# Substitutions in an antibody Fv designed against a bacterial nucleoside 2-deoxyribosyltransferase

Target sequence: MKKVFLGGTCNGSTWRDTLIKNLKIDYFKPCAEHWTTEMMEEEIKQRAECDFCLYVITPKMTGIYSIAEVVDDSNKRPGKTIFSYLTEDEGYVFSEHQLKSLEQTGKMIQENGAAFFKTLTETADYLNNH

Starting Fv: VH: QVQLVQSGAEVKKPGSSVKVSCKASGYSSDRLDISWVRQAPGQGLEYLGYIIASEGTINYNEKFKGRVTITADKSTSTAYMELSSLRSEDTAVYYCARLLRSGDTIIGIDVWGQGTMVTVSS VL: DVVMTQSPLSLPVTLGQPASISCRSSQSLLNSDGDTLLNWFQQRPGQSPRRLIYKASRRFSGVPDRFSGSGSGTDFTLKISRVEAEDVGVYYCMQAIQPPWTFGQGTKLEIK

Computed backbone of the complex, before any changes:
Amino acid sequence: MKKVFLGGTCNGSTWRDTLIKNLKIDYFKPCAEHWTTEMMEEEIKQRAECDFCLYVITPKMTGIYSIAEVVDDSNKRPGKTIFSYLTEDEGYVFSEHQLKSLEQTGKMIQENGAAFFKTLTETADYLNNH
Amino acid sequence: QVQLVQSGAEVKKPGSSVKVSCKASGYSSDRLDISWVRQAPGQGLEYLGYIIASEGTINYNEKFKGRVTITADKSTSTAYMELSSLRSEDTAVYYCARLLRSGDTIIGIDVWGQGTMVTVSS
Amino acid sequence: DVVMTQSPLSLPVTLGQPASISCRSSQSLLNSDGDTLLNWFQQRPGQSPRRLIYKASRRFSGVPDRFSGSGSGTDFTLKISRVEAEDVGVYYCMQAIQPPWTFGQGTKLEIK
Repeated sequence: MKKVFLGGTCNGSTWRDTLIKNLKIDYFKPCAEHWTTEMMEEEIKQRAECDFCLYVITPKMTGIYSIAEVVDDSNKRPGKTIFSYLTEDEGYVFSEHQLKSLEQTGKMIQENGAAFFKTLTETADYLNNH
Repeated sequence: QVQLVQSGAEVKKPGSSVKVSCKASGYSSDRLDISWVRQAPGQGLEYLGYIIASEGTINYNEKFKGRVTITADKSTSTAYMELSSLRSEDTAVYYCARLLRSGDTIIGIDVWGQGTMVTVSS
Repeated sequence: DVVMTQSPLSLPVTLGQPASISCRSSQSLLNSDGDTLLNWFQQRPGQSPRRLIYKASRRFSGVPDRFSGSGSGTDFTLKISRVEAEDVGVYYCMQAIQPPWTFGQGTKLEIK
């Protein structure tokens, strides 16, 4: 059974739970409120070993590192890399400038040969059939 | 999934006060960013104020300055709006609604409570 | 205060036909981040308002794609491409550029 690394926005967002309801493959959730060295080492291992690396960015994003990770992965492992962003999350939305940047980032990822989806439904369908 | 559940209808006499509660549930954060809007029977919508509980930020519509008090209790995920010195013109349905935000910027409001009818009559 | 003016105030429409509602503001609703702070709400008979559109043109999740918003600056439009029976109610625009937030007068959509 294939496995997907569920990277991207944490900060109390529930996008992973929504995705998992329709997901038919194994997954790894790299989210913790308090990270330990062991958790960081497991994340690195899982990101390297999973068949897919998915990064979903929502307006609850607090840092930018996941964006760097997905762009890096799209260059190194385009066939395994998937990007998506959500336009709303629990009463947060992106600004228009942020949406333009996220769209351009998604297009860059596609140009590198990786996948870019606008919805969790499309993302789950892709993962379930590949 | 996100719900704002308000306290029940109230009948009040002129000169008294009413306190309406708004309990937020159904999302993973303890975010409590609530605005208050009222609608007199057969009329449009009128903004009263908002609170951002985590920041302690409050805004009041100056039309109601001195009569409206908005508070929050993060431990119960509940916001409150108290309107004092009630008049018959204050008869309305009072709604709470969640603020819509982009970072620190307020964009508007999104999820609405079911409303609380407040009737002021002698 | 920013004045919000809707037209028409009453809008009878035949089922399946398009509907268009105008909203005008007394000043620009564009903020420094490039966002236009206009919201649209729908209030069905006997119900609380529900969210439709934010930032003039962005649909909330779960809002049917027959609803669309457009406009910038001071002139805004809500369109329904094909009116359905469930679309009856009052539609409000609201500005969030500066407190006190203000609403249009409402447009009552009804089936003729």

The site on the nucleoside 2-deoxyribosyltransferase centred on a loop containing E88, E90, G91, Y92, V93, F94 and S95, followed by the helical residue E96. In the starting design, CDR-H3 ran alongside the middle of this loop, CDR-H1 met E90 and Y92, and the light chain reached the glutamates at either end.

All structures and outcomes here were computed by structure prediction, and binding was never measured. Antibody residues carry the prefix H: (heavy) or L: (light) and are numbered sequentially along each chain; target residues have no prefix. Each variant was made from, and compared with, the best design up to that point, called the parent sequence.

## Variant 1: H:R101I

H:R101I, in CDR-H3, was predicted to leave binding about unchanged and was not kept. Like arginine, isoleucine lay against Y92 and formed backbone-to-backbone hydrogen bonds with G91 and V93, which need no particular side chain. New contacts from H:Y27 to T14 and from H:I107 to V93 brought no evident benefit.

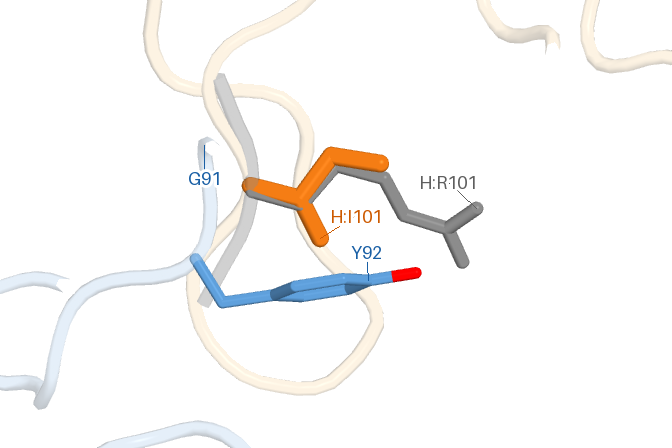
H:R101I is shown with the old side chain in gray, the new one in orange, and target residues G91 and Y92 in blue. Throughout, dashed lines are the polar contacts of just the one model drawn; a bond that most other predictions lack is treated as absent in the text.

## Variant 2: H:Y27L

The CDR-H1 substitution H:Y27L was expected neither to help nor to hurt, and the parent sequence stood. Tyrosine had rested on E90, whereas the smaller leucine found no consistent partner. The salt bridge from framework residue L:R51 to E88 also disappeared, suggesting that neither contact was essential.

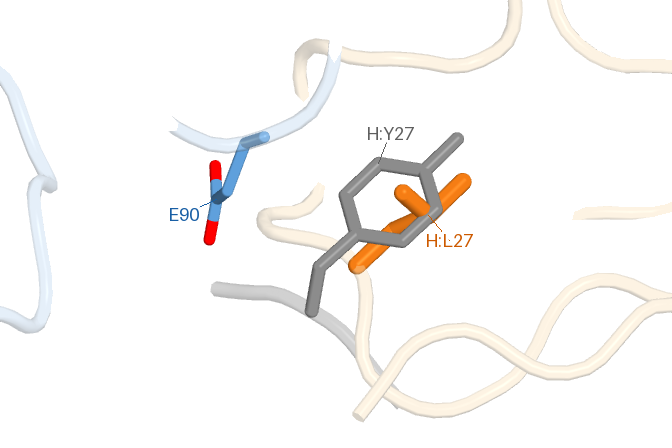
H:Y27L is shown beside target residue E90.

## Variant 3: H:G103Q

H:G103Q, in CDR-H3, was predicted to weaken binding and was discarded. Glycine had only grazed Y92 and V93, and glutamine made similarly marginal contact with Y92 and Q98. The L:R51 salt bridge to E88 was lost, but that had been tolerated in variant 2. The contacts thus offered little explanation, although the loop may have needed glycine's flexibility.

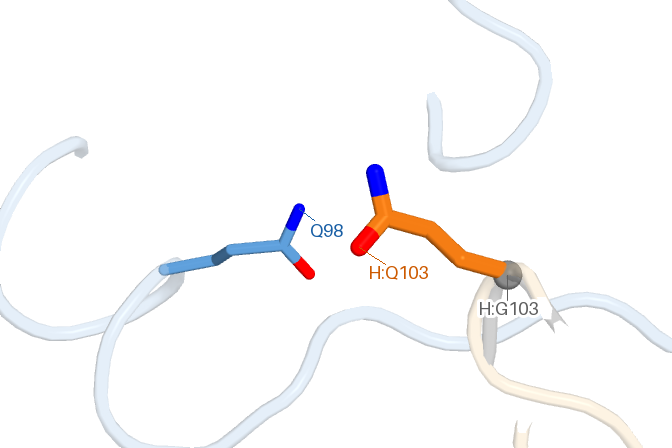
H:G103Q is drawn with target residue Q98.

## Variant 4: L:R58L

With L:R58L, in CDR-L2, binding was predicted to weaken greatly, so arginine was retained. It had formed a salt bridge with E96, which nonpolar leucine cannot do. Losing that charge pair was the likely cause, but the complex could not be modelled reliably enough to assign new contacts.

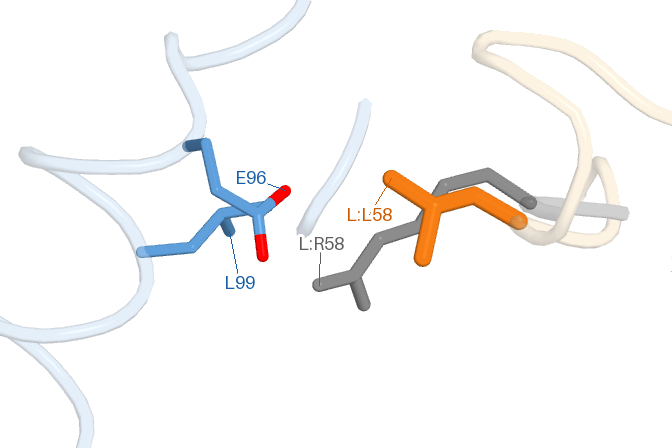
L:R58L is shown with target residues E96 and L99.

## Variant 5: H:R101Q

H:R101Q made no appreciable difference to predicted binding and was not adopted. Glutamine preserved the backbone pairing with G91 and V93 and the contact with Y92. As in variant 1, the starting design appeared not to need a positive charge here.

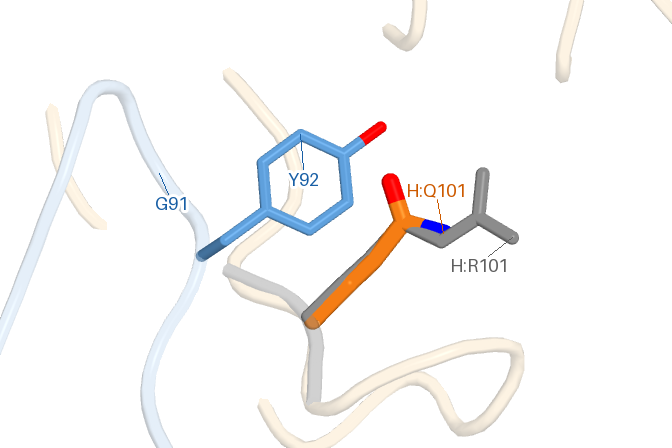
H:R101Q appears alongside target residues G91 and Y92.

## Variant 6: H:S102Q

H:S102Q, in CDR-H3, was predicted to strengthen binding and entered the parent sequence. Serine had touched V93 and hydrogen-bonded to the backbone of V93 and S95. Glutamine gave up those bonds but extended across V93, F94 and S95, and this broader coverage may have outweighed the loss in this background. Elsewhere, H:D110 now sat near the similarly charged E88.

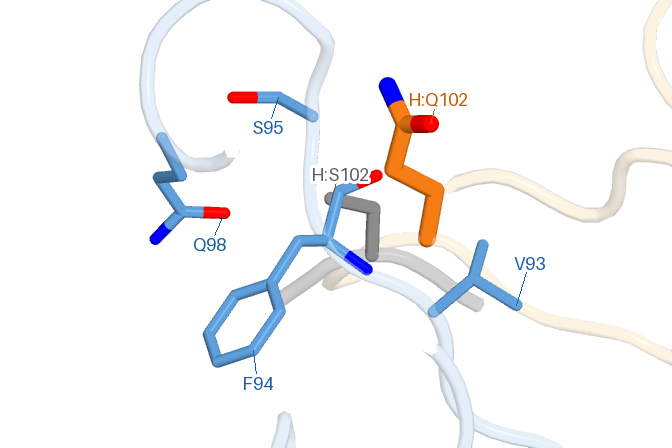
H:S102Q is shown with target residues V93, F94, S95 and Q98.

## Variant 7: H:E55K, L:D35N and L:P99L

Together, H:E55K, L:D35N and L:P99L were expected to have little effect, and none was kept. The substituted positions in CDR-H2 (H:55) and CDR-L3 (L:99) had no stable target contact before or after. In CDR-L1, L:D35N removed a negative charge close to E96, but the asparagine scarcely reached that residue. Any relief of repulsion did not show in the combined result.

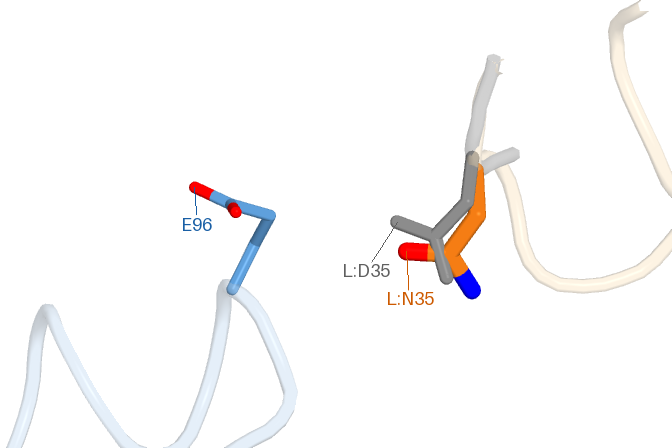
L:D35N is drawn beside target residue E96.

## Variant 8: H:R101I

Repeated in the parent sequence containing H:Q102, H:R101I was expected to hurt and was rejected. The backbone bonds to G91 and V93 and the packing against Y92 persisted, so the contacts did not explain the decline. The contrast with variant 1 suggested a dependence on the neighbouring residue.

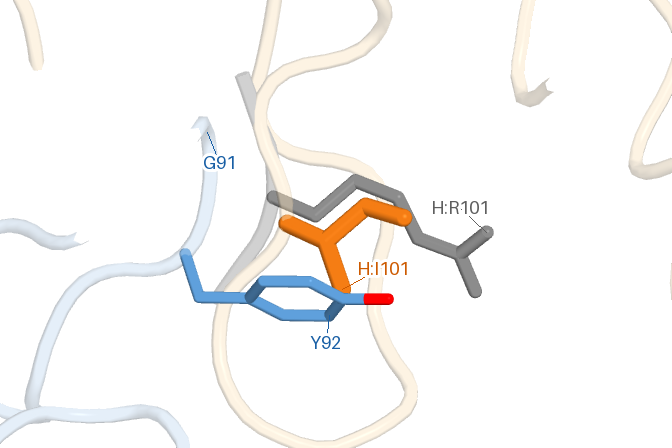
H:R101I is shown with target residues G91 and Y92.

## Variant 9: H:Q102E

H:Q102E was predicted to weaken binding sharply and was dropped. Glutamate still lay against F94 and S95 and gained a hydrogen bond to the S95 backbone, but no longer packed against V93. L:K55 lost its bond to the F94 backbone, and L:D35 was no longer close to the charge of E96. Because glutamate and glutamine are nearly the same shape, the probable cause was the added negative charge facing an acidic site.

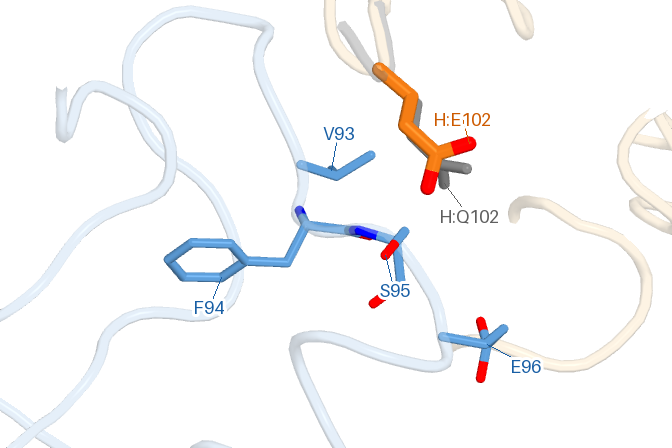
H:Q102E appears with target residues V93, F94, S95 and E96.

## Variant 10: L:D35E

Predicted binding held steady with L:D35E, which was not retained. The longer side chain reached the backbone of E96 with a hydrogen bond but still placed a like charge near that residue. H:D110 was no longer close to E88, again without a net gain.

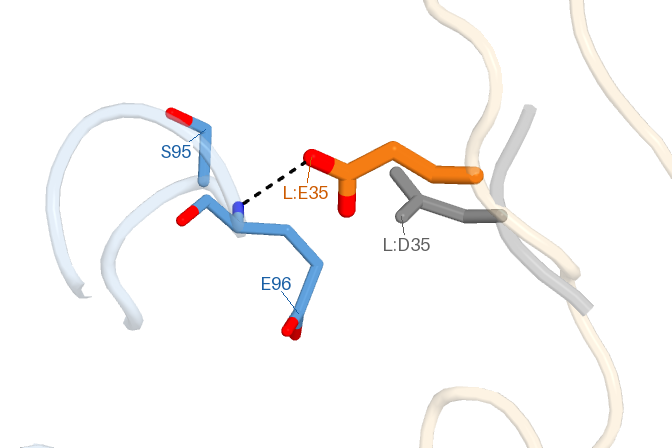
L:D35E is shown next to target residues S95 and E96.

## Variant 11: H:R101I, H:D110Y and L:S61N

The combination of H:R101I, H:D110Y and L:S61N was expected to help, and all three were carried forward. In CDR-H3, H:D110Y replaced a carboxylate near E88 with an aromatic ring lying on E90 and G91. H:I101 kept arginine's contacts, and L:N61, in CDR-L2, kept serine's packing on E88 and the hydrogen bond from its own backbone to that residue. H:Y27 gained contact with T14, while H:R98 stopped packing against E90 and the L:R51 salt bridge was lost.

Exchanging repulsion for packing made the tyrosine a plausible contributor, but it was never tested alone.

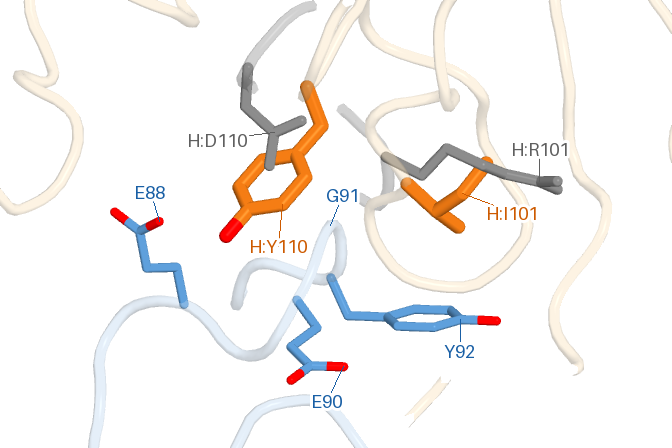
H:R101I and H:D110Y are drawn with target residues E88, E90, G91 and Y92.

## Variant 12: L:K55H

L:K55H, in CDR-L2, was predicted to strengthen binding and joined the parent sequence. Lysine had formed a salt bridge with E96 and a hydrogen bond to the F94 backbone. Histidine instead settled against S95 and E96 and hydrogen-bonded to E96.

In the heavy chain, H:L100 and H:I107 gained packing on V93, and H:R31 traded a hydrogen bond to the E90 backbone for one to Y92. The compact polar ring may have allowed a closer fit along the loop, compensating for the lost charge pair.

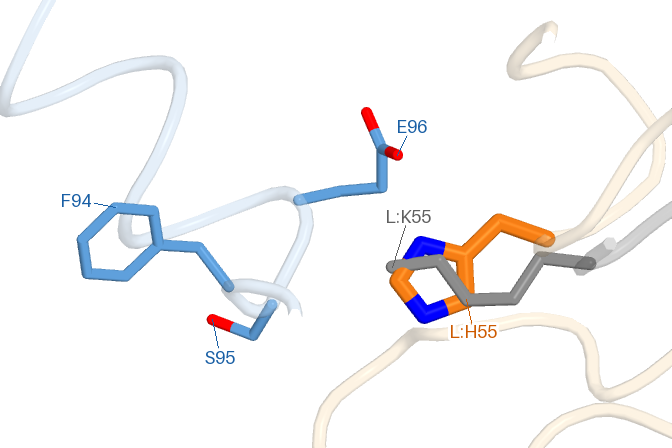
L:K55H is shown with target residues F94, S95 and E96.

## Variant 13: H:R31K

H:R31K, in CDR-H1, left predicted binding essentially the same, and arginine stayed. Arginine had packed against Y92 and hydrogen-bonded to it, whereas lysine only brushed it. These interactions therefore seemed to contribute little.

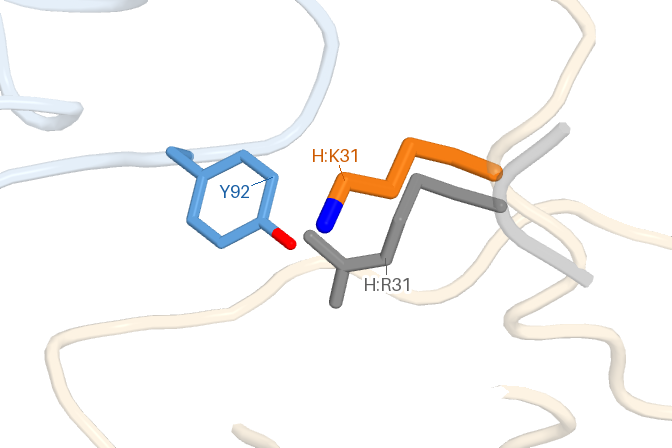
H:R31K appears beside target residue Y92.

## Variant 14: L:N61S

The reversion L:N61S was expected to be neutral and was not adopted. Serine kept the bond from its backbone to E88 and replaced asparagine's packing with a side-chain hydrogen bond, while H:Q102 lost its packing on V93. Either small polar residue appeared adequate, which argued against L:S61N as the main source of the gain in variant 11.

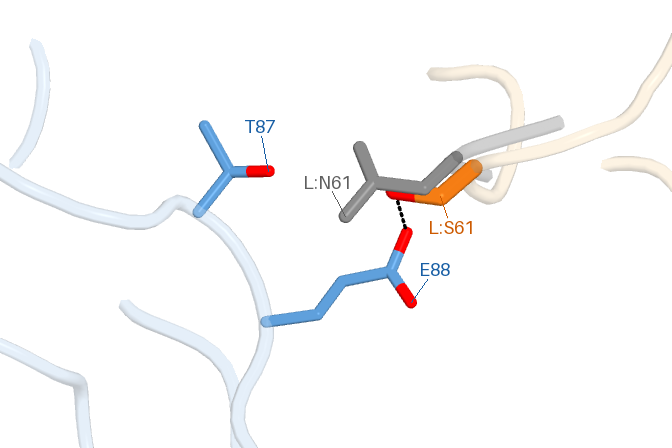
L:N61S is drawn with target residues T87 and E88.

## Variant 15: H:I107V, L:H55K and L:N61S

Combining H:I107V, L:H55K and L:N61S was predicted to weaken binding, and the set was rejected. In CDR-H3, the shorter valine hardly reached V93, where isoleucine had packed. L:K55 recovered its earlier bonds to F94 and E96 in place of histidine's contacts, and L:S61 kept only its backbone bond to E88. L:D35 stopped packing on S95 and approached the charge of E96, while H:R31 and H:R98 lost hydrogen bonds to Y92 and the E90 backbone, respectively.

Variants 12 and 14 pointed to L:H55K more than to L:N61S, but the share due to H:I107V remained unknown.

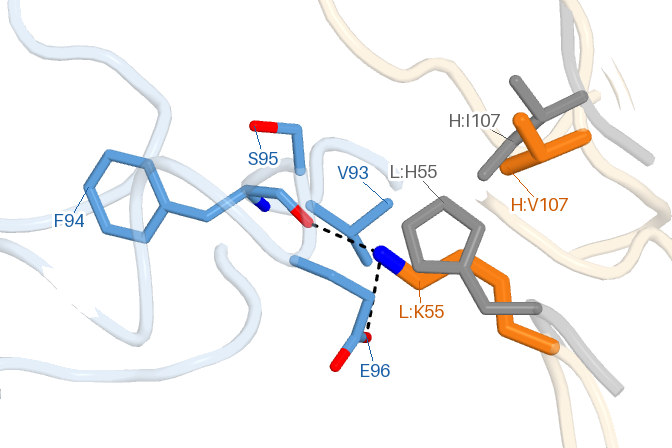
L:H55K and H:I107V are shown with target residues V93, F94, S95 and E96.

## Variant 16: H:Q102S

The reversion H:Q102S had little predicted effect on binding, and the parent sequence was retained. Serine again touched V93 and bonded to the backbone of V93 and S95, replacing glutamine's wider packing. The advantage seen in variant 6 thus appeared to depend on the surrounding sequence.

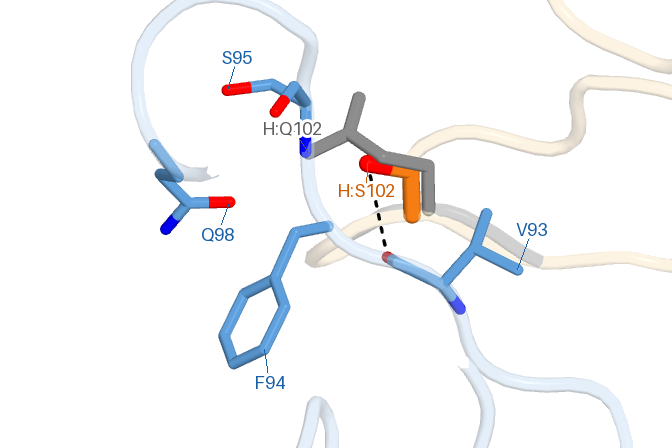
H:Q102S appears with target residues V93, F94, S95 and Q98.

## Final design

Variant 12 was the best design overall, carrying H:R101I, H:S102Q, H:D110Y, L:K55H and L:S61N. It was predicted to bind far better than the starting Fv, and its interface was modelled with confidence.

Final Fv: VH: QVQLVQSGAEVKKPGSSVKVSCKASGYSSDRLDISWVRQAPGQGLEYLGYIIASEGTINYNEKFKGRVTITADKSTSTAYMELSSLRSEDTAVYYCARLLIQGDTIIGIYVWGQGTMVTVSS VL: DVVMTQSPLSLPVTLGQPASISCRSSQSLLNSDGDTLLNWFQQRPGQSPRRLIYHASRRFNGVPDRFSGSGSGTDFTLKISRVEAEDVGVYYCMQAIQPPWTFGQGTKLEIK

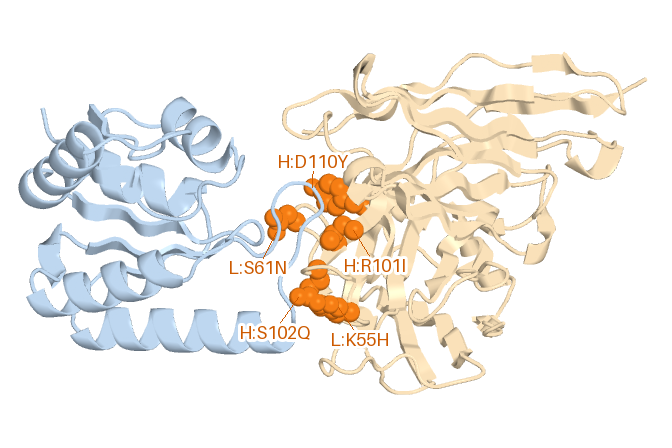
The whole final complex is shown with the target in pale blue, the binder in pale orange, and side chains that differ from the start as orange spheres.

## What the predictions favored

Along the loop, the predictions favored CDR-H3 backbone pairing from H:101 to G91 and V93, with hydrophobic packing on V93 from H:L100, H:I107 and L:Y54. Arginine, glutamine and isoleucine all supported that pairing, although isoleucine was expected to hurt in one background. An uncharged polar residue, glutamine or serine, suited H:102, and glycine was preferred to glutamine at H:103. Tyrosine at H:110 covered E90 and G91, though its support came only from a combined substitution.

At E96, the favored arrangement was a salt bridge from L:R58 with histidine, rather than lysine, at L:55. At E88, either serine or asparagine served at L:61, and H:27 and H:31 also tolerated the replacements tried. The changes most clearly disfavored for predicted binding were replacing L:R58 with leucine and placing a negative charge at H:102.